Tuning a minibinder against a plasmid stabilization protein

A phenylalanine sits on a loop of the plasmid stabilization system protein from Leptonema illini, offering its aromatic ring to a binder. Nearby lie an isoleucine and a second phenylalanine, bordered by polar residues that include a glutamate and an aspartate. Our starting design, an 85-residue helical minibinder, is modelled across this surface. All structures and binding effects described here are calculated, and none is measured.

The target sequence, which may be one domain of the protein, is: MKRYKFGEHARQELILTTKGYRAISASLSRRFVKEFQATLSTIRQFPEIGVQSYGGAQKFHLDVFKYTIVYIVLDDIVHIVAVAPQRKKPGYWKDRLRNIHQ

The starting binder is: MSLEELVKELVRALGRIVYNPRNNGDDIKEAKRLVKEIRKARQKSDDDKELIKELKKIVDFLERVYERRYGKPNPDFEFFKKILK

Modelled complex:
Amino acid sequence: MKRYKFGEHARQELILTTKGYRAISASLSRRFVKEFQATLSTIRQFPEIGVQSYGGAQKFHLDVFKYTIVYIVLDDIVHIVAVAPQRKKPGYWKDRLRNIHQ
Amino acid sequence: MSLEELVKELVRALGRIVYNPRNNGDDIKEAKRLVKEIRKARQKSDDDKELIKELKKIVDFLERVYERRYGKPNPDFEFFKKILK
Repeated sequence: MKRYKFGEHARQELILTTKGYRAISASLSRRFVKEFQATLSTIRQFPEIGVQSYGGAQKFHLDVFKYTIVYIVLDDIVHIVAVAPQRKKPGYWKDRLRNIHQ
Repeated sequence: MSLEELVKELVRALGRIVYNPRNNGDDIKEAKRLVKEIRKARQKSDDDKELIKELKKIVDFLERVYERRYGKPNPDFEFFKKILK
């Protein structure tokens, strides 16, 4: 299972999304976190599962919640670029790749 | 092509099937070919058994994602699971 790191913006997105669900109910927030963690574990076991996207990044959907994990594999590490709501413009995270390649 | 490389190619094809099923006739054909090649290439080593075990979990997961995303089962997953048994 590969190691992983959150980009700063992706970490903020996860925190804000989790807080948003918590404001609705603690149960909904726990379900989101559980599904996010399971999806990330799948990516870490088989990073090839994600569909290829801009700049070498890959995308893989959560099952129930309408979010996508955007990630890139560099030096055998899974870098989480975005925790993207599916309603947001495709590719809004592209500029974040600059910081990872540095 | 090694078993690990075949598994990676299958996982890529399955990911495309889940994300874009209307354009996926070629991906389904490739996945069917790859599962047959995986069956031929797998050996009794502990490494191969563990890799196939993890692949089966991924196939089951993607089957569920497909059904939730598109509101219907994809019967080709029954074929994939049968060949990988």

On the binder's first helix, Val7 and Val11 touch the target's Phe46, Lys8 and Arg12 meet its Glu48, and Tyr19 reaches its Val51, Phe60 and His61. On the third helix, Ile58 and Leu62 cover hydrophobic surface around the target's Ile49, while Arg68 forms a salt bridge with its Asp63. Each round mutates the binder and compares the result with the reference, the best design so far.

Round 1 changes arginine 12 to methionine and arginine 64 to histidine. The pair is predicted to weaken binding. In the reference, Arg12 lies against the target's Glu48 and Arg64 only grazes its Asp63. Removing positive charge near two acidic residues is a plausible cost, but the variant cannot be placed reliably, so its contacts are unknown. The starting design remains the reference.

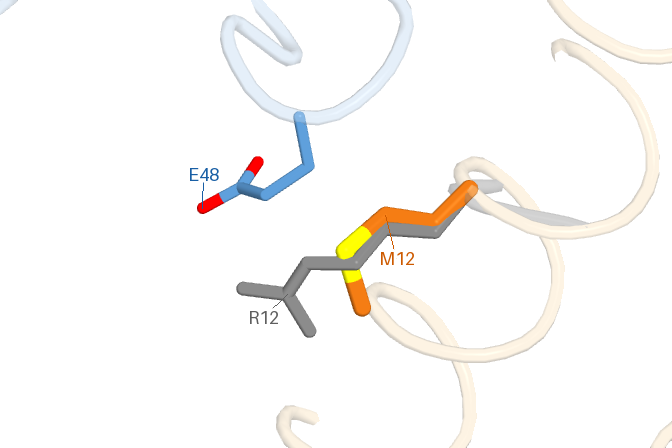
Arginine 12 to methionine beside the target's Glu48, with the variant laid onto the earlier pose, the old side chain gray, the new one orange and the target blue. These views use one predicted model apiece and draw its polar contacts as dashes; the description keeps to bonds found in a majority of the models.

Round 2 changes lysine 8 to asparagine and phenylalanine 61 to leucine. Predicted affinity is essentially unchanged. Asparagine cannot reproduce the salt bridge from Lys8 to the target's Glu48, and leucine offers less surface than the ring that rests on the target's Phe60. With no dependable pose, the contacts cannot explain why this costs so little. Neither mutation is kept.

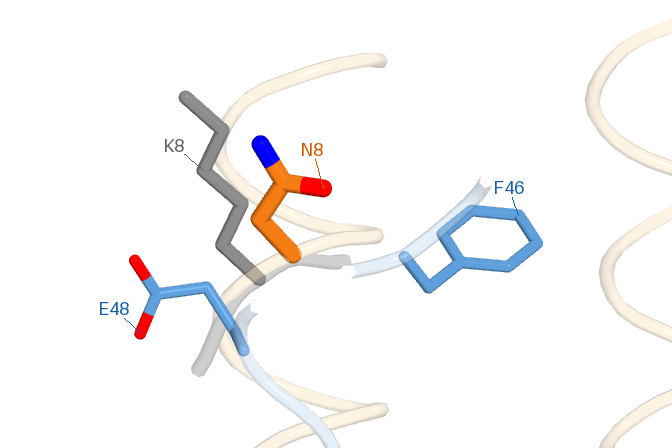
Lysine 8 to asparagine, with the target's Phe46 and Glu48.

Round 3 changes arginine 12 to glutamine and leucine 55 to tyrosine, a combination disfavored by the calculation. Glutamine puts a neutral side chain where arginine meets the target's Glu48. Tyrosine adds bulk on the third helix, where leucine just brushes the target's Phe46. The new pose is uncertain and either change could be responsible, so we drop both.

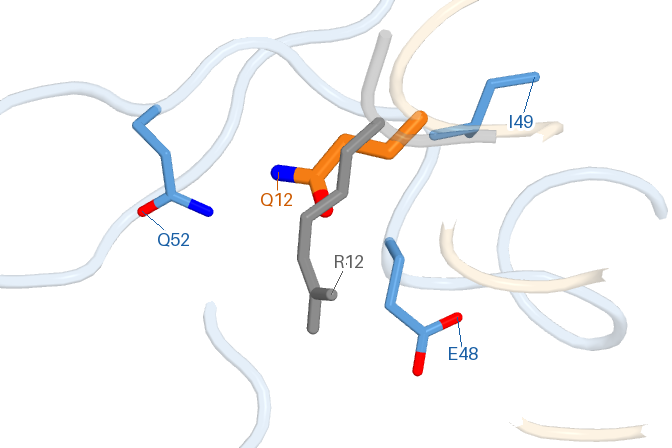
Arginine 12 to glutamine, with the target's Glu48, Ile49 and Gln52.

Round 4 changes valine 11 to proline and arginine 64 to serine. The predicted effect is negative. Val11 nestles among the target's Phe46, Glu48 and Ile49, whereas Arg64 is peripheral. Proline lacks the backbone NH that a helix needs for hydrogen bonding, so it may distort this part of the binder, although no reliable pose confirms that. The reference stands.

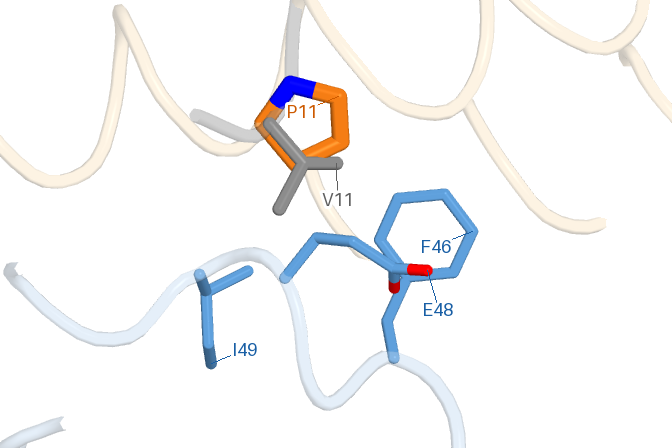
Valine 11 to proline, with the target's Phe46, Glu48 and Ile49.

Round 5 changes arginine 12 to methionine on its own. Predicted affinity decreases. The variant again has no clear placement, but this time the loss belongs to one position. Methionine is long and flexible like arginine yet uncharged, which suggests that positive charge is useful beside the target's Glu48. Arg12 stays.

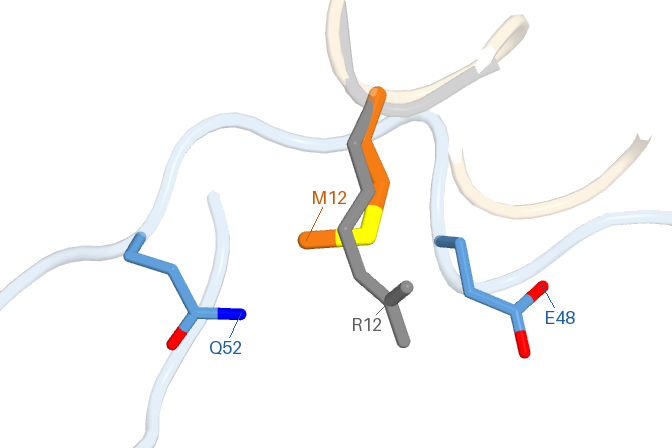
Arginine 12 to methionine laid onto the earlier pose, with the target's Glu48 and Gln52.

Round 6 changes glutamate 54 to arginine and isoleucine 58 to phenylalanine, both on the third helix. Together they are predicted to strengthen binding greatly. Glu54 rests on the target's Gln45 and Phe46; Arg54 keeps the Phe46 contact and hydrogen bonds to the backbone of Gln45. Phe58 retains isoleucine's contacts with the target's Thr42, Phe46 and Ile49 and adds Gln45.

The interface also adjusts elsewhere. The binder's Arg69 gains a salt bridge to the target's Asp63, and its Tyr19 trades packing on His61 for Ile49. Its Lys8 loses the salt bridge to Glu48, and its Leu51 leaves Phe46. The new hydrogen bond, the removal of a negative charge near the target's Glu48 and the broader ring could all contribute, and this round cannot separate them. The double mutant becomes the reference.

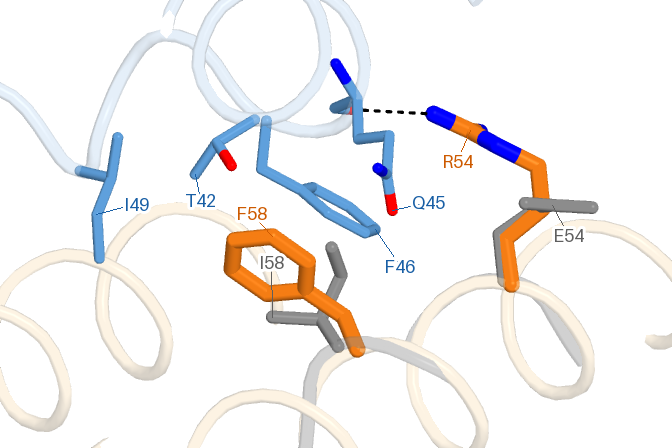
Isoleucine 58 to phenylalanine and glutamate 54 to arginine, with the old binder laid onto the new pose beside the target's Thr42, Gln45, Phe46 and Ile49.

Round 7 changes lysine 49 to alanine and valine 65 to serine. The calculation disfavors this pair. Val65 touches the target's Asp63 in the starting design, but in the current reference neither third-helix position has a lasting target contact, and neither gains one. The contacts therefore leave the result unexplained, and both mutations are set aside.

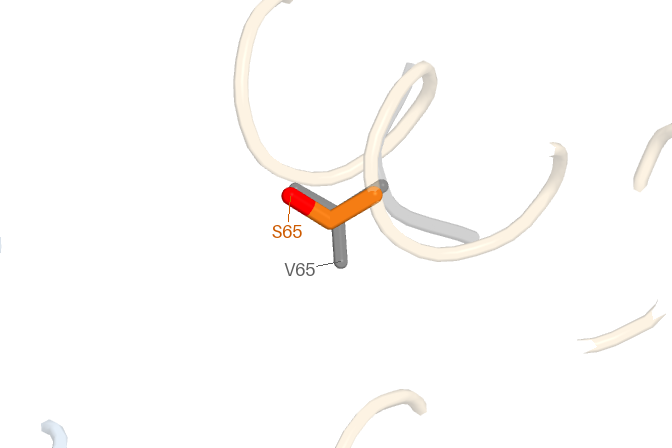
Valine 65 to serine, with no target residue close enough to be drawn.

Round 8 changes valine 7 to serine and leucine 55 to isoleucine. Predicted affinity decreases sharply. Both positions border the target's Phe46, Val7 packing against it and Leu55 making only a glancing contact. Serine is a poor partner for a nonpolar ring, and isoleucine, branched close to the backbone, may fit the helix bundle differently. These remain guesses because the pose is unresolved. We keep the reference.

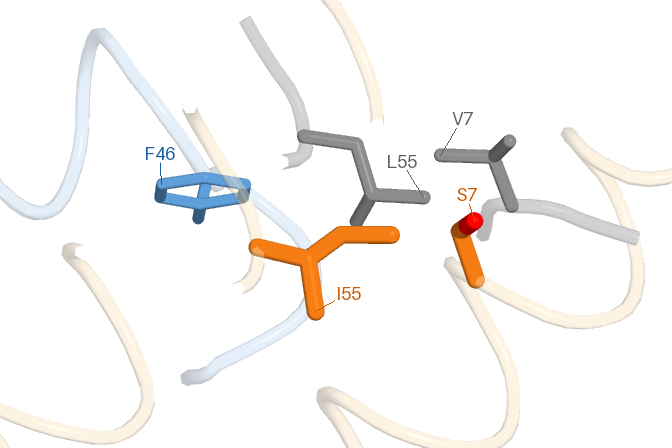
Valine 7 to serine and leucine 55 to isoleucine, with the target's Phe46.

Round 9 changes valine 11 to phenylalanine and glycine 15 to tryptophan. The predicted effect is strongly negative. These positions are one turn apart on the first helix, with Val11 already against the target's Phe46, Glu48 and Ile49, and Gly15 skimming Ile49. Two large rings probably do not fit where the helix passes so close. No convincing pose emerges, and the pair is discarded.

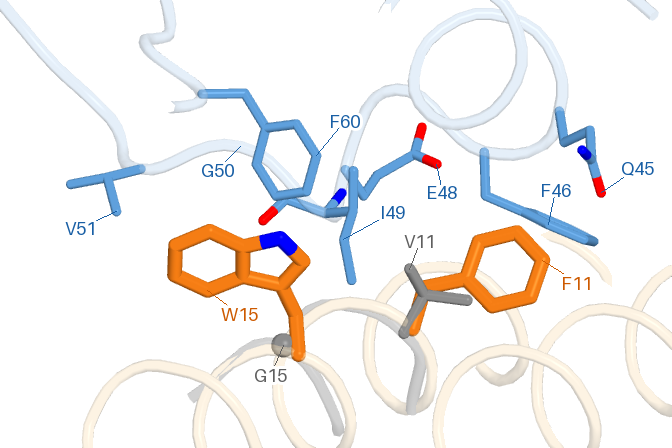
Glycine 15 to tryptophan and valine 11 to phenylalanine laid onto the earlier pose, with target residues including Phe46, Glu48, Ile49 and Phe60.

Round 10 changes leucine 55 to phenylalanine and phenylalanine 61 to leucine. This is predicted to weaken binding substantially. Phe55 makes fuller contact with the target's Phe46 than leucine does. However, Phe61 lies on the target's Thr42 in this reference, and Leu61 hardly reaches it. The binder's Arg54 also loses its hydrogen bond to the target's Gln45 backbone. The added packing apparently fails to offset these losses, and the reference is retained.

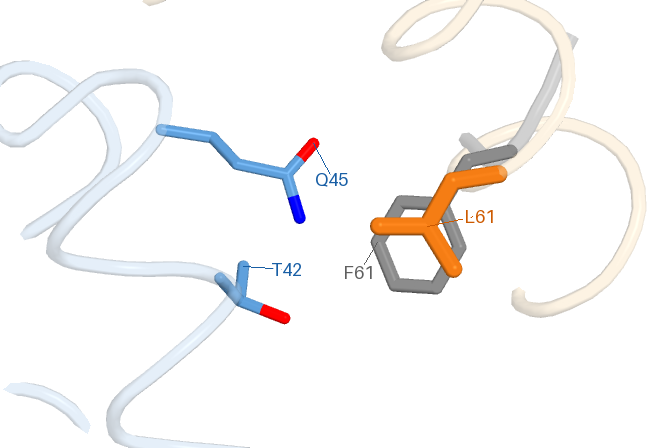
Phenylalanine 61 to leucine, with the target's Thr42 and Gln45.

Round 11 changes valine 7 to proline and lysine 8 to phenylalanine. The calculation strongly disfavors the variant. Proline may disrupt the first helix where Val7 meets the target's Phe46, while phenylalanine replaces a positive side chain on the target's Glu48 with a nonpolar ring. No trustworthy pose is available to distinguish these possibilities, and neither change goes forward.

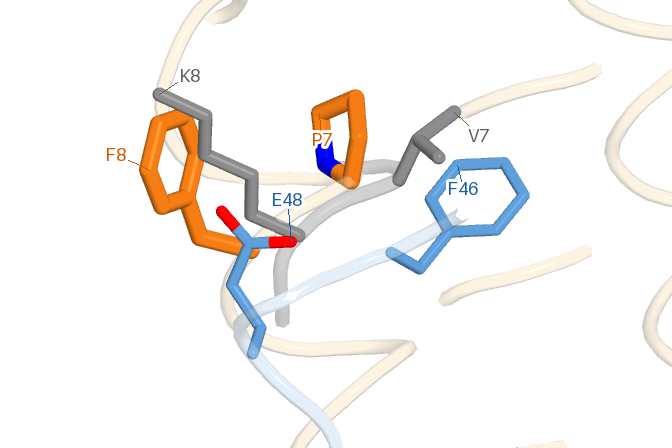
Lysine 8 to phenylalanine and valine 7 to proline laid onto the earlier pose, with the target's Phe46 and Glu48.

Round 12 changes valine 7 to leucine and lysine 8 to alanine. Predicted affinity decreases by a wide margin. The binder adopts a different pose: instead of meeting the target's Phe46 and Glu48, Leu7 sits on its Ile24, and Ala8 lightly touches its Tyr21 and Ile24. Even modest substitutions here seem able to unsettle the original arrangement. The reference keeps Val7 and Lys8.

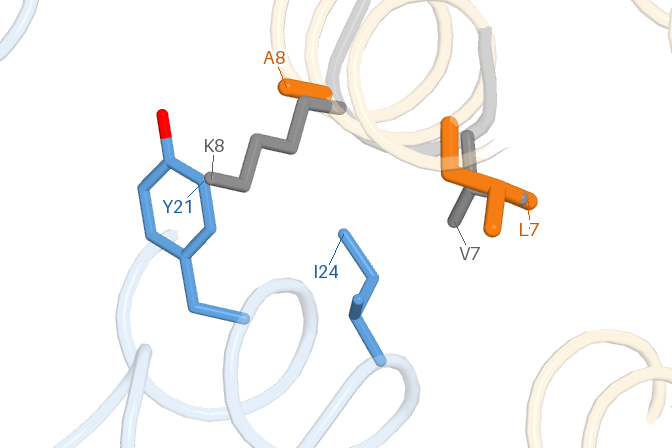
Lysine 8 to alanine and valine 7 to leucine, with the old binder laid onto the new pose beside the target's Tyr21 and Ile24.

Round 13 changes arginine 42 to alanine and valine 65 to serine. The predicted effect is positive. Position 42, in a binder loop, has no regular target contact before or after. Ser65 now hydrogen bonds to the target's Asp63, something valine's side chain cannot do. On the first helix, Val18 gains the target's Phe60, and Tyr19 moves off Ile49 to pack on Val51 and His61.

A hydroxyl suits a neighboring carboxylate, but the same serine makes no such bond in round 7, where predicted binding is weaker. Its value may depend on the accompanying mutation, so it cannot take the credit alone. Both changes enter the reference.

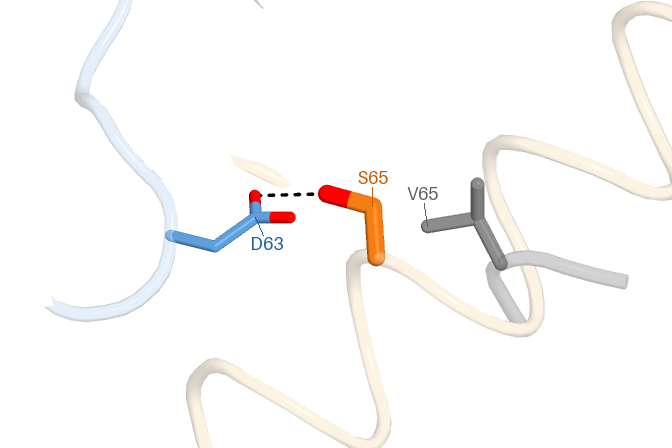
Valine 65 to serine, with the target's Asp63.

Round 14 changes valine 11 to tyrosine and tyrosine 19 to leucine, which is predicted to weaken binding severely. In the reference, Tyr19 lies along the target's Val51, Lys59 and His61 and hydrogen bonds to Lys59. Leucine has neither its reach nor its hydroxyl. Tyr11, meanwhile, may crowd the target's Phe46, Glu48 and Ile49. The variant's placement is unclear, and we carry neither mutation forward.

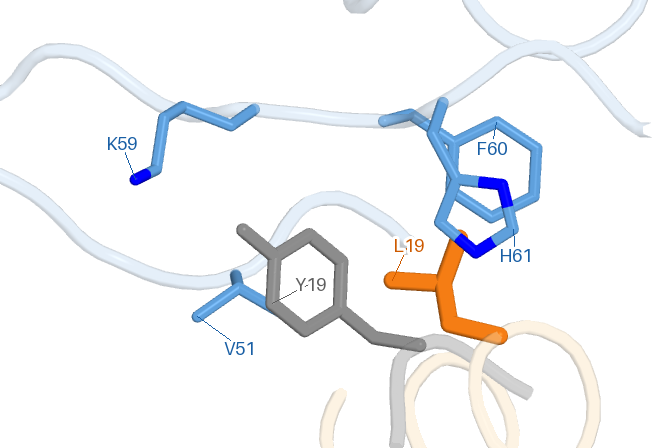
Tyrosine 19 to leucine, with the target's Val51, Lys59, Phe60 and His61.

Round 15 changes arginine 12 to glycine and phenylalanine 61 to leucine. The predicted effect is large and negative. Glycine removes the side chain facing the target's Glu48 and tends to loosen a helix, while leucine shrinks the side chain covering its Thr42. Both costs are plausible from earlier rounds, though no settled pose shows them. The reference is unchanged.

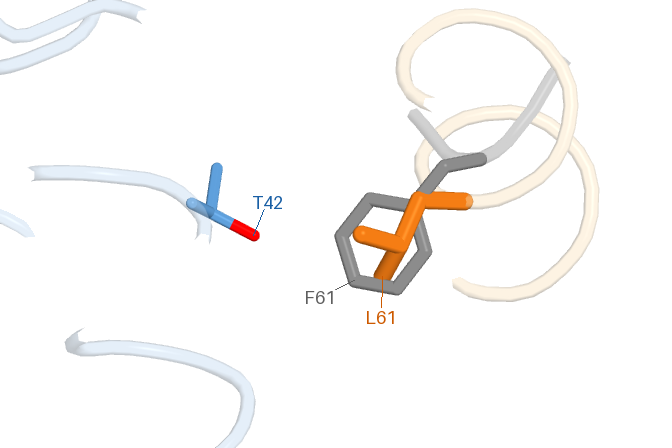
Phenylalanine 61 to leucine, with the target's Thr42.

Round 16 changes phenylalanine 58 to leucine. This single mutation is favored by the calculation. Phe58 touches the target's Thr42, Phe46 and Ile49, whereas Leu58 holds only Phe46, and the binder's Val7 loses its own contact with that ring. The shrinking contacts do not explain the gain. Leucine may simply fit with less strain, and it favors helical structure. The result also cautions against crediting round 6 to the aromatic ring. Leu58 joins the reference.

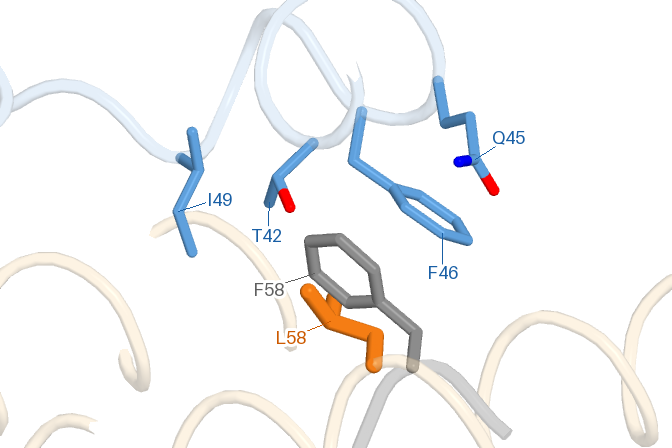
Phenylalanine 58 to leucine, with the target's Thr42, Gln45, Phe46 and Ile49.

Round 17 changes isoleucine 28 to valine and lysine 53 to glutamate. The predicted effect is about neutral. These positions, on the second and third helices, form no persistent target contacts in either design, which fits their tolerance of a smaller side chain and a reversed charge. The reference stays as it is.

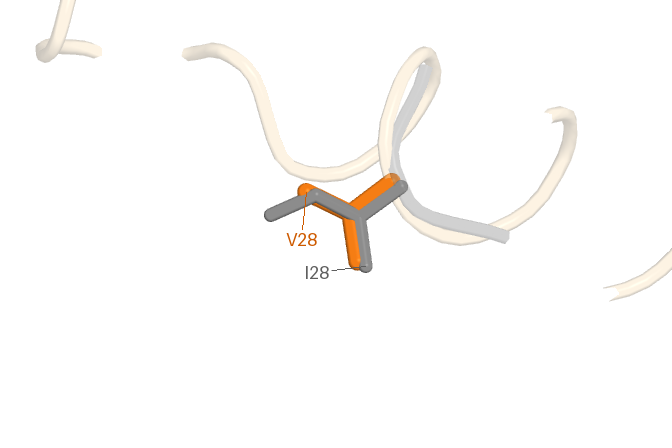
Isoleucine 28 to valine, with no target residue near enough to be drawn.

Round 18 changes leucine 58 to phenylalanine and arginine 69 to tyrosine. Predicted affinity decreases steeply. Phe58 regains the target's Thr42 and Ile49, but undoes the favored change of round 16. Tyr69 still lies on the target's His61 and Asp63 and adds a hydrogen bond to its Gln86. It gives up arginine's salt bridge to Asp63 and hydrogen bond to the His61 backbone, which probably deepens the loss. Both mutations are rejected.

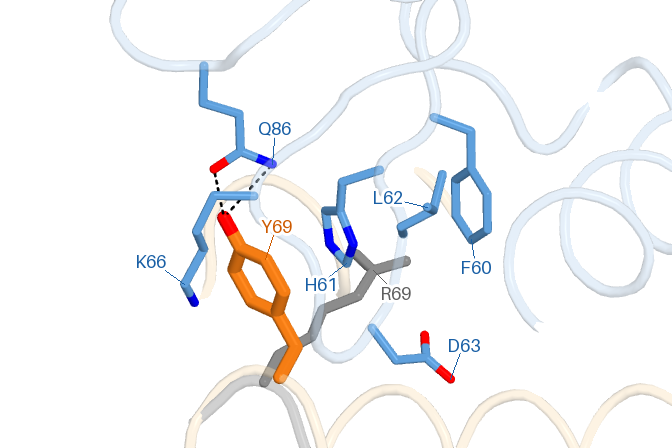
Arginine 69 to tyrosine, with target residues including His61, Asp63 and Gln86.

Round 19 changes valine 11 to leucine and leucine 58 to isoleucine. The pair is heavily disfavored by the calculation. Leu11 keeps the target's Phe46 and Ile49 but loses Glu48, while Ile58 adds Thr42 to its Phe46 contact. Farther along the first helix, Val18 comes off the target's Phe60. All four side chains are aliphatic, so shape is the likely issue, though either position could be responsible. The reference holds.

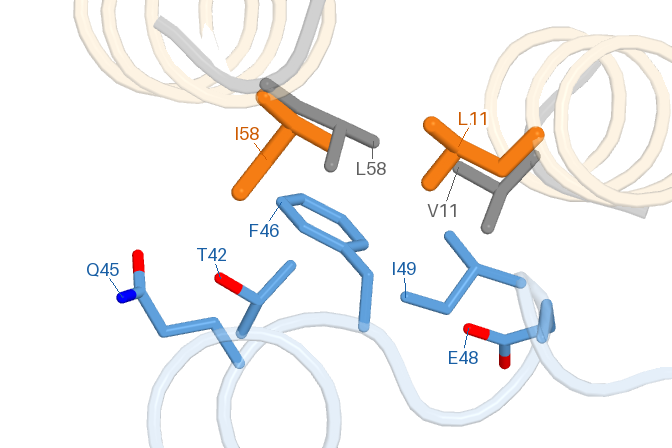
Valine 11 to leucine and leucine 58 to isoleucine, with the target's Thr42, Gln45, Phe46, Glu48 and Ile49.

The best design is the reference from round 16, with a confidently modelled interface and far stronger predicted binding than the start. It carries arginine 42 to alanine, glutamate 54 to arginine, isoleucine 58 to leucine and valine 65 to serine.

Its sequence is: MSLEELVKELVRALGRIVYNPRNNGDDIKEAKRLVKEIRKAAQKSDDDKELIKRLKKLVDFLERSYERRYGKPNPDFEFFKKILK

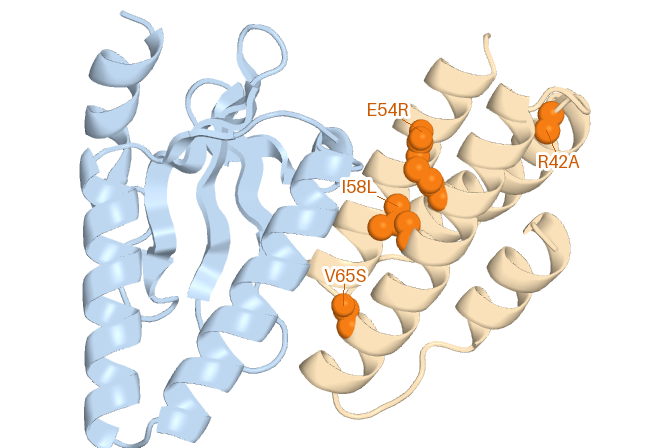
The final complex, with the target pale blue, the binder pale orange and the side chains that differ from the start as orange spheres.

For this target, the predictions favor a closely fitted nonpolar center with positive charge at its edges. Around the target's Phe46 and Ile49, they favor compact Val11, Leu58 and Leu62 on the binder, with Arg54 alongside Phe46. The binder's Phe61 covers the target's Thr42, its Val18 meets Phe60, and its Tyr19 supplies a ring and a hydroxyl to the strand residues Val51, Lys59 and His61. At the edges, the favored design sets Lys8 and Arg12 against the target's Glu48, and Ser65, Arg68 and Arg69 against its Asp63.

The calculations argue against proline in the first helix, larger side chains at binder positions 11 and 15, aromatic rings at 55, and loss of charge at 12 or 69. Most of these warnings come from paired mutations, so the single changes at 12 and 58 are the firmest evidence. Position 58 also shows that touching more of the target need not raise predicted affinity.